Mutations in a minibinder against 1,4-dihydroxy-2-naphthoyl-CoA hydrolase

A helical tyrosine, lying near the edge of a β-sheet, marked the binding site on this target, a 1,4-dihydroxy-2-naphthoyl-CoA hydrolase from Ignavibacteriota. All structures and changes in binding described here were computed, and none was measured.

Target sequence: MFTIKRKINFFDCDPAGIIFYSRIFEFCHSAYEEMISSFQIKENYWKNYDYVVPIIHSESEYVKPIKYGDEITINVQVSQLRDSSFELTYTIKKEKVLCSHAKTVHVFVDKKSWKKKEMYKDLKDGLKKHVI

Starting binder, 86 residues: GEEEEEVETVDLSVPPPRVPQSDKPLKVSLDVEIVNDDGDNPEIVVRVKYENADRETKRLLARSFVQVLVRLQRFSPKATVIIHLS

This is the structural model for those sequences.
């Protein structure tokens, strides 16, 4: 399981002081980026001429509001790991209370052919560390 | 034309932006299809589905969910984005 903490800023929130719903995707993506960074992949995972890793499905459930000034903990786990794709699950908690959870499906795609291909070993090995 | 800004009174009867007040939490799912038809301008089709949201909430939120998802994936600025809401 990969974990980060984040404080909720004023500009993340609507006039009532509650985060905009779409910010959950940004917080989850930030955790995903830090998890990938921890794998120390030699290529720039986000910008290279070989592959892209697009998200083809995203979902979220909003259980309790997150407000200005809250500190949240974001936990990332790999709920499915396949040869050319993986599924991430996220839990977002304030202290120990579940506020939201999300899920994203990622596909490893060759840039030239625009067809999925098998993930390289360094990415697979990193993801295996966080499999449920 | 620009509208002049008037002094506004706070209308306490206007509800704040939505927080679920029911026993059922808001759920959102987005399915993304990237249509690469050999043109310089790919199409991105996003299907947005909600649970436990009324119609006006669906309309208000759909653009923000899709804009965030599109921006995070660094799609071409020339890409056409089509949103299907259900």
């Amino acid at each position: 399981m990969f974990t980060i903490k984040r404080k909720i800023n004023f500009f993340d929130c609507d006039p009532a002081g509650i985060i905009f719903y779409s910010r959950i995707f940004e917080f989850c993506h930030s955790a995903y980026e830090e998890m990938i960074s921890s794998f120390q992949i030699k290529e720039n995972y986000w910008k290279n001429y070989d592959y892209v890793v697009p998200i083809i499905h995203s979902e979220s459930e909003y259980v309790k509001p997150i407000k200005y000034g809250d500190e949240i903990t974001i936990n990332v786990q790999v709920s499915q790991l396949r040869d050319s794709s993986f599924e991430l699950t996220y839990t977002i908690k304030k202290e120990k209370v579940l506020c939201s959870h999300a899920k994203t499906v990622h596909v490893f795609v060759d840039k030239k052919s625009w067809k999925k291909k098998e993930m390289y070993k360094d990415l697979k090995d990193g993801l295996k560390k966080h499999v449920i | 034309g620009e509208e002049e800004e008037e002094v506004e009174t706070v209308d306490l009867s206007v509800p704040p932006p939505r927080v679920p007040q029911s026993d059922k939490p808001l759920k959102v799912s987005l399915d993304v299809e990237i249509v690469n038809d050999d043109g310089d301008n790919p199409e991105i089709v996003v299907r947005v589905k909600y649970e436990n949201a009324d119609r006006e909430t669906k309309r208000l939120l759909a653009r923000s969910f899709v804009q965030v998802l599109v921006r995070l994936q660094r799609f071409s600025p020339k890409a056409t984005v089509i949103i299907h809401l259900s």

That tyrosine, the target's Tyr21, initially touched binder Leu26, Leu61 and Phe65. The binder's second strand formed backbone hydrogen bonds with the target strand running from Ile56 to Tyr62, while its first helix lay against the target's Phe25, Glu26 and His29. Every mutation was made in the binder, and each variant was compared with the current lead, at first the starting design.

Variant 1. Arginine 18 to glutamine, valine 19 to isoleucine and isoleucine 34 to proline were together predicted to be harmful. Binder Ile19 rested more fully on the target's Tyr21, and Gln18 only grazed a target loop. Pro34 gave up isoleucine's contacts with the target's Pro54 and Trp114, a plausible cost, especially since proline suits strands poorly.

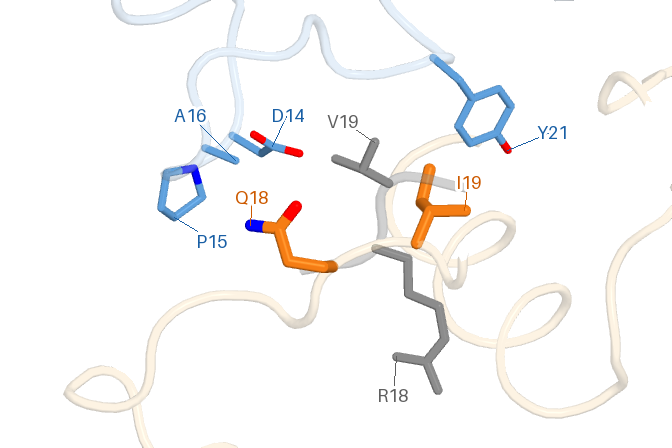
Valine 19 to isoleucine and arginine 18 to glutamine near target Asp14, Pro15, Ala16 and Tyr21, with old side chains gray, new ones orange and target residues blue. Dashes in these pictures mark polar contacts in a single prediction; only those that persist from model to model count as bonds in the text.

Variant 2. Arginine 18 to phenylalanine, leucine 61 to lysine and valine 68 to arginine ranked worse. Binder Phe18 found no stable partner, while Lys61 stayed against the target's Tyr21. Arg68 traded valine's packing for a salt bridge to the target's Glu26, but binder Arg71 lost its own bridge to that residue, so there may have been no net electrostatic gain.

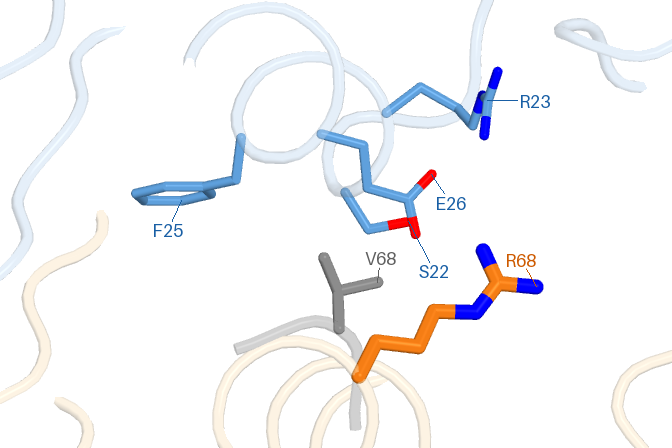
Valine 68 to arginine with target Ser22, Arg23, Phe25 and Glu26.

Variant 3. Arginine 18 to lysine, leucine 30 to proline and leucine 72 to methionine were predicted to be harmless, with no clear gain. Binder Pro30 and Met72 both lost contact with the target's Phe25. However, Pro30 retained a backbone bond to target Ser58, Met72 still covered target Glu26 and His29, and Lys18 reached target Phe20. The starting design remained the lead.

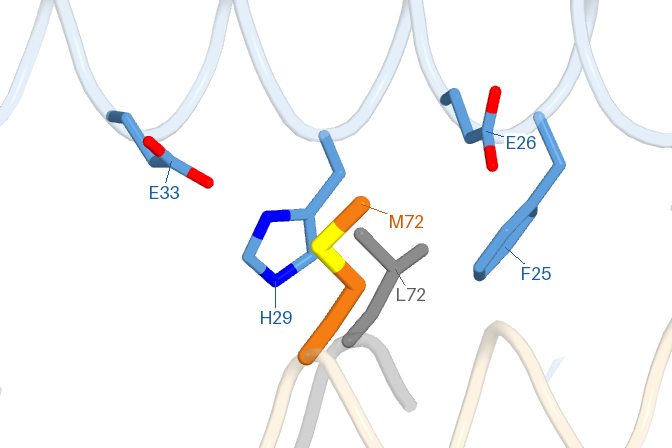
Leucine 72 to methionine with target Phe25, Glu26, His29 and Glu33.

Variant 4. Glycine 39 to glutamate left the ranking about the same and was not kept. Neither residue at this binder loop position made lasting contact with the target.

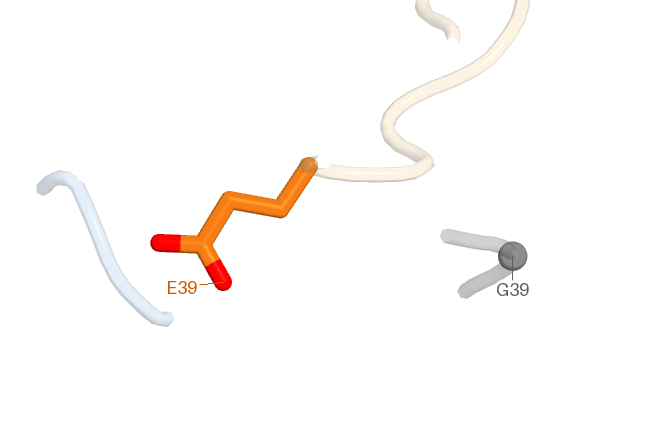
Glycine 39 to glutamate, with no target residue near enough to draw.

Variant 5. Glutamate 43 to threonine made the design far more likely to bind, by the model, and it became the current lead. Neither side chain, on the binder's third strand, engaged the target. Elsewhere, binder Arg18 met the target's Phe11 backbone and Phe20, and Val19 formed a backbone bond with target Tyr21, although some contacts, including the Arg71 salt bridge, disappeared. Threonine favors strands and may have steadied the fold, but the contacts did not directly explain the gain.

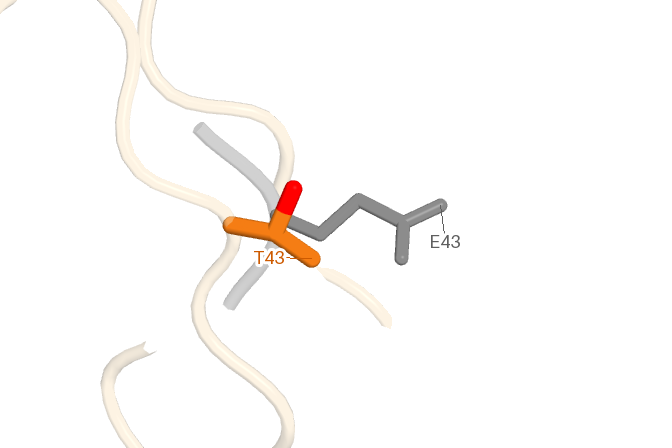
Glutamate 43 to threonine, with no target residue within drawing range.

Variant 6. Leucine 26 to lysine, lysine 27 to tyrosine and leucine 30 to valine were computed to be strongly unfavorable. The mutated strand kept its backbone bonds at positions 26 and 30, and Tyr27 gained a hydrogen bond to the target's Glu59. Lys26, though, lost leucine's packing against the target's Tyr21 and Tyr62. Uncovering those rings was a likely cause, although no mutation was tested separately.

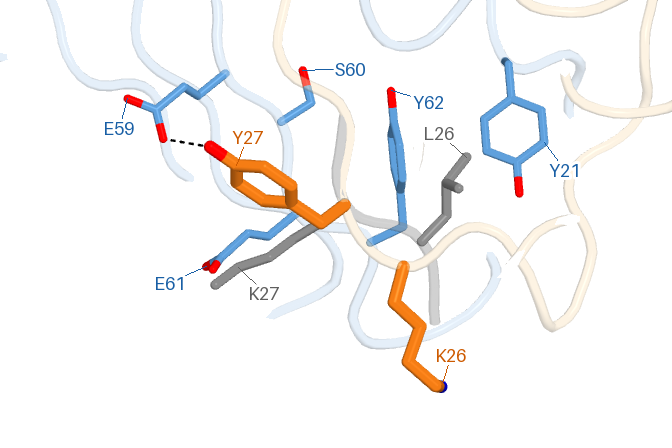
Leucine 26 to lysine and lysine 27 to tyrosine with target Tyr21, Glu59, Ser60, Glu61 and Tyr62.

Variant 7. Lysine 24 to arginine, lysine 27 to arginine and glutamine 73 to tyrosine ranked below the current lead. Binder Arg24 remained peripheral, Arg27 gained a salt bridge to the target's Glu61, and Tyr73 kept a hydrogen bond to the target's Ile55 backbone while also reaching Pro54. These apparent gains left the decline unexplained.

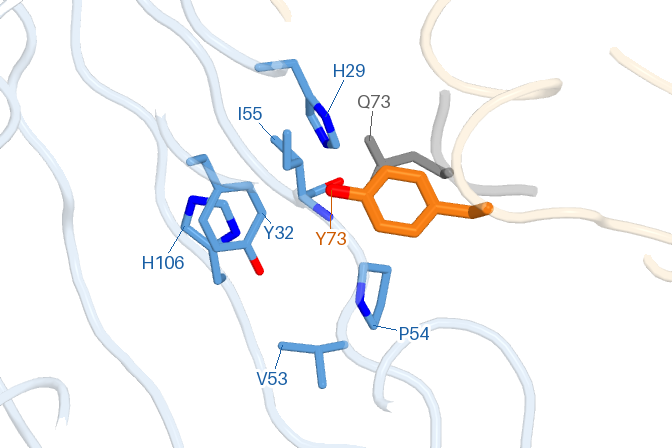
Glutamine 73 to tyrosine with target His29, Tyr32, Val53, Pro54, Ile55 and His106.

Variant 8. Glutamate 8 to valine, asparagine 36 to serine and tyrosine 50 to valine were predicted to be helpful, and all were carried forward. Binder Ser36 touched the target's Trp114 as asparagine had, and binder Phe65 regained contact with target Phe25. Both new valines sat in strands away from the interface, where their β-branched side chains may have supported the sheet. No single mutation could be credited.

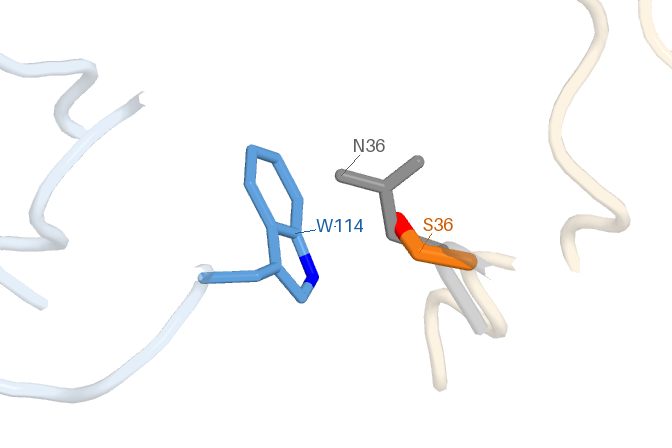
Asparagine 36 to serine beside target Trp114.

Variant 9. Arginine 18 to glutamate, phenylalanine 65 to histidine and phenylalanine 75 to tyrosine ranked better, giving a new lead. Binder Glu18 stayed on the target's Phe20 and removed a positive charge that had sat close to target Arg23. His65 left the target's Tyr21 but kept its ring against Phe25 and Tyr62, adding a hydrogen bond to the latter that phenylalanine's side chain could not make. Tyr75 only brushed target Pro54. Elsewhere, binder Lys27 formed a salt bridge with target Glu59.

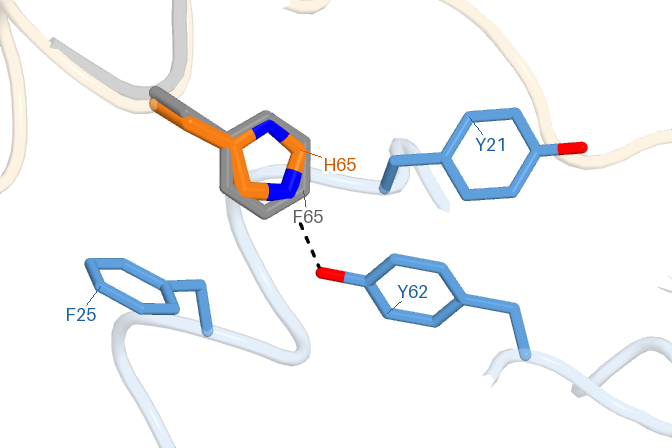
Phenylalanine 65 to histidine with target Tyr21, Phe25 and Tyr62.

Variant 10. Glutamate 18 to arginine, a lone reversion, was computed to be unfavorable. Arginine moved off the target's Phe20 toward Ile18 and a salt bridge with Asp14, while binder Ser22 lost its hydrogen bond to target Tyr21. Glutamate therefore probably contributed to the preceding gain, perhaps by letting the loop seat better.

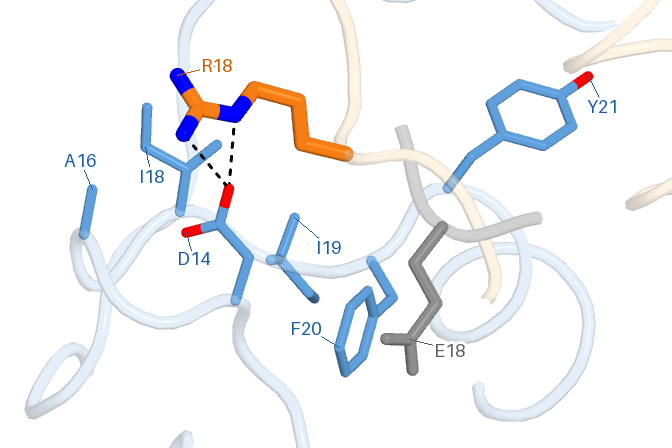
Glutamate 18 to arginine with target Asp14, Ile18, Phe20 and Tyr21.

Variant 11. Leucine 30 to glycine, serine 36 to tyrosine and leucine 72 to serine left the design far less likely to bind, by the model. The binder could not be placed reliably, so new contacts could not be assigned. Its Leu30 had paired with the target strand and its Leu72 had covered target Glu26 and His29. Removing both large nonpolar side chains may have undermined that arrangement.

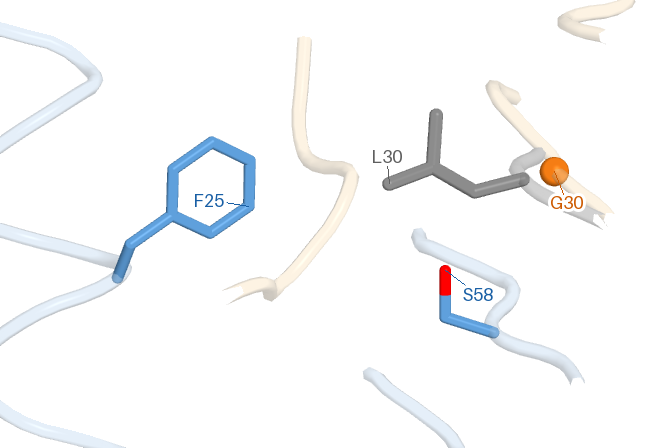
Leucine 30 to glycine with target Phe25 and Ser58.

Variant 12. Leucine 30 to arginine was predicted to be harmful. Arginine preserved the backbone bonds, reached the target's Phe25 and added a hydrogen bond to target Ser58. However, binder His65 lost contact with Phe25, and binder Lys27 lost its salt bridge to target Glu59. The long, charged side chain may have displaced more useful interactions than it supplied.

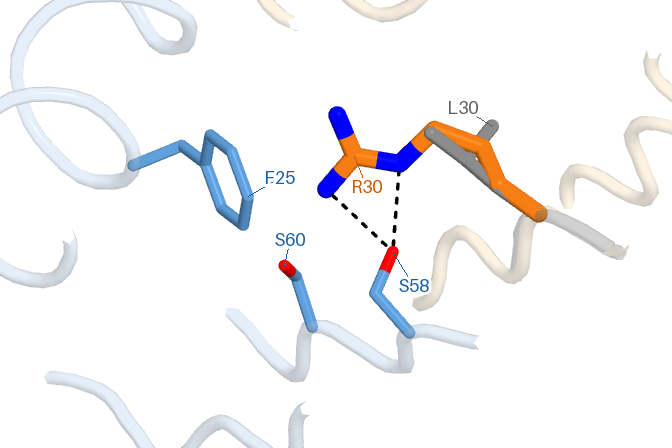
Leucine 30 to arginine with target Phe25, Ser58 and Ser60.

Variant 13. Leucine 72 to glutamate ranked far worse. The binder adopted a different pose, in which Glu72 had no consistent target contact. Leucine had lain against the target's Glu26 and His29, so an acid here probably both removed nonpolar packing and repelled Glu26.

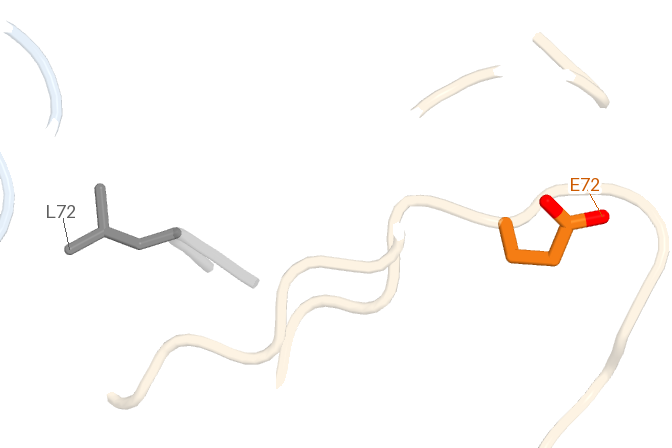
Leucine 72 to glutamate, with no target residue close enough to show.

Variant 14. Glutamate 18 to arginine, glutamine 21 to proline and leucine 72 to isoleucine were predicted to be very harmful. Binder Gln21 had formed hydrogen bonds to the backbone of the target's Ile19, Lys64 and Ile66. Proline, which cannot donate such bonds, touched only target Ile18. Arg18, already unfavorable alone, shifted to target Pro15, and Ile72 kept target His29 but lost Glu26. Each change may have contributed.

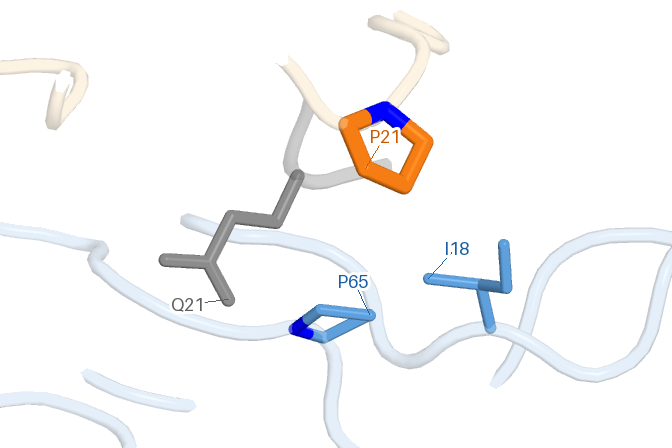
Glutamine 21 to proline with target Ile18 and Pro65.

Variant 15. Glutamine 21 to tryptophan, aspartate 31 to asparagine and arginine 74 to glutamine lowered the ranking. Binder Trp21 spread over the target's Ile19, Tyr21, Tyr62 and neighboring residues but lost glutamine's hydrogen bonds, suggesting that bulk did not replace them. Asn31 still bonded to target His57, while Gln74 largely withdrew from target Trp46.

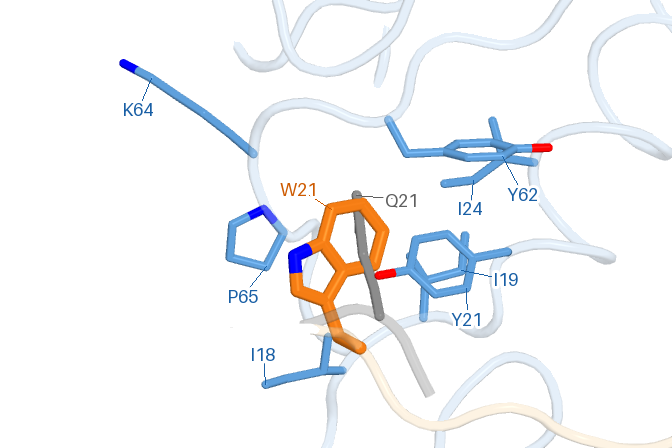
Glutamine 21 to tryptophan with target Ile19, Tyr21, Tyr62, Lys64 and Pro65.

Variant 16. Lysine 24 to glutamine, leucine 26 to isoleucine and leucine 69 to proline were computed to be highly unfavorable. Binder Gln24 remained peripheral, and Ile26 kept its backbone bond but lost packing against the target's Tyr21 and Tyr62. Pro69 gave up leucine's close contact with target Phe25 and Ile55. It probably distorted the binder helix, since Val68 and Leu72 both left target Glu26.

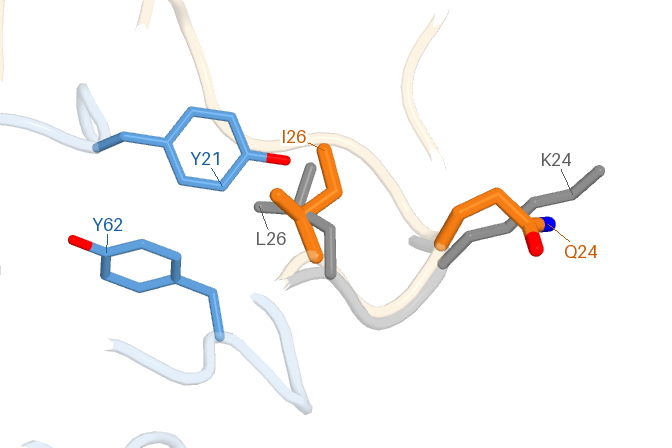
Leucine 26 to isoleucine and lysine 24 to glutamine with target Tyr21 and Tyr62.

The best design was variant 9, which carried the mutations of variants 5, 8 and 9. It ranked far better than the start, and its interface was predicted with confidence.

Final binder: GEEEEEVVTVDLSVPPPEVPQSDKPLKVSLDVEIVSDDGDNPTIVVRVKVENADRETKRLLARSHVQVLVRLQRYSPKATVIIHLS

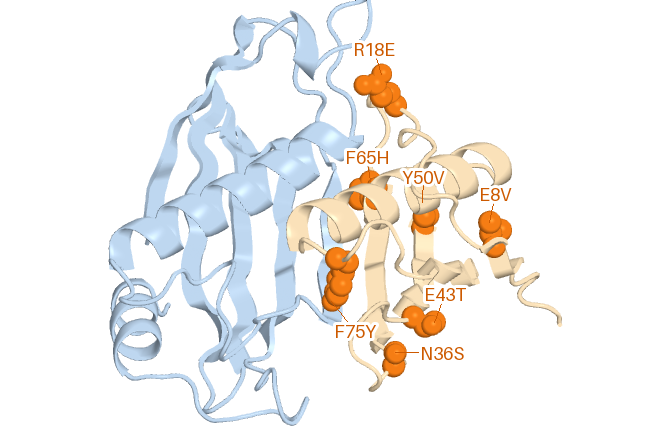
The final complex, with the target pale blue, the binder pale orange and side chains that differ from the start as orange spheres.

Overall, the predictions favored a binder strand paired with target residues 56 to 62, with Leu26 covering the target's Tyr21 and Tyr62. On the binder helix they favored nonpolar side chains, with Leu69 against target Phe25 and Ile55 and Leu72 against target Glu26 and His29. The best design also held a hydrogen-bonding ring, His65, beside target Tyr62, and Ile34 against target Pro54 and Trp114. In the binder loop, glutamate was preferred to arginine at position 18, and Gln21 supplied hydrogen bonds to the target backbone. Away from the interface, strand-favoring Thr43 was strongly preferred to glutamate.

The clearest substitutions to avoid in the binder were an acid at position 72 and arginine at 18 or 30. Proline at 21, 34 or 69 and replacements of Leu26 appeared only in poorer variants, though always alongside other mutations. Added salt bridges or bulk did not reliably improve predicted binding, and the model tended to favor preserving the existing packing and backbone hydrogen bonds.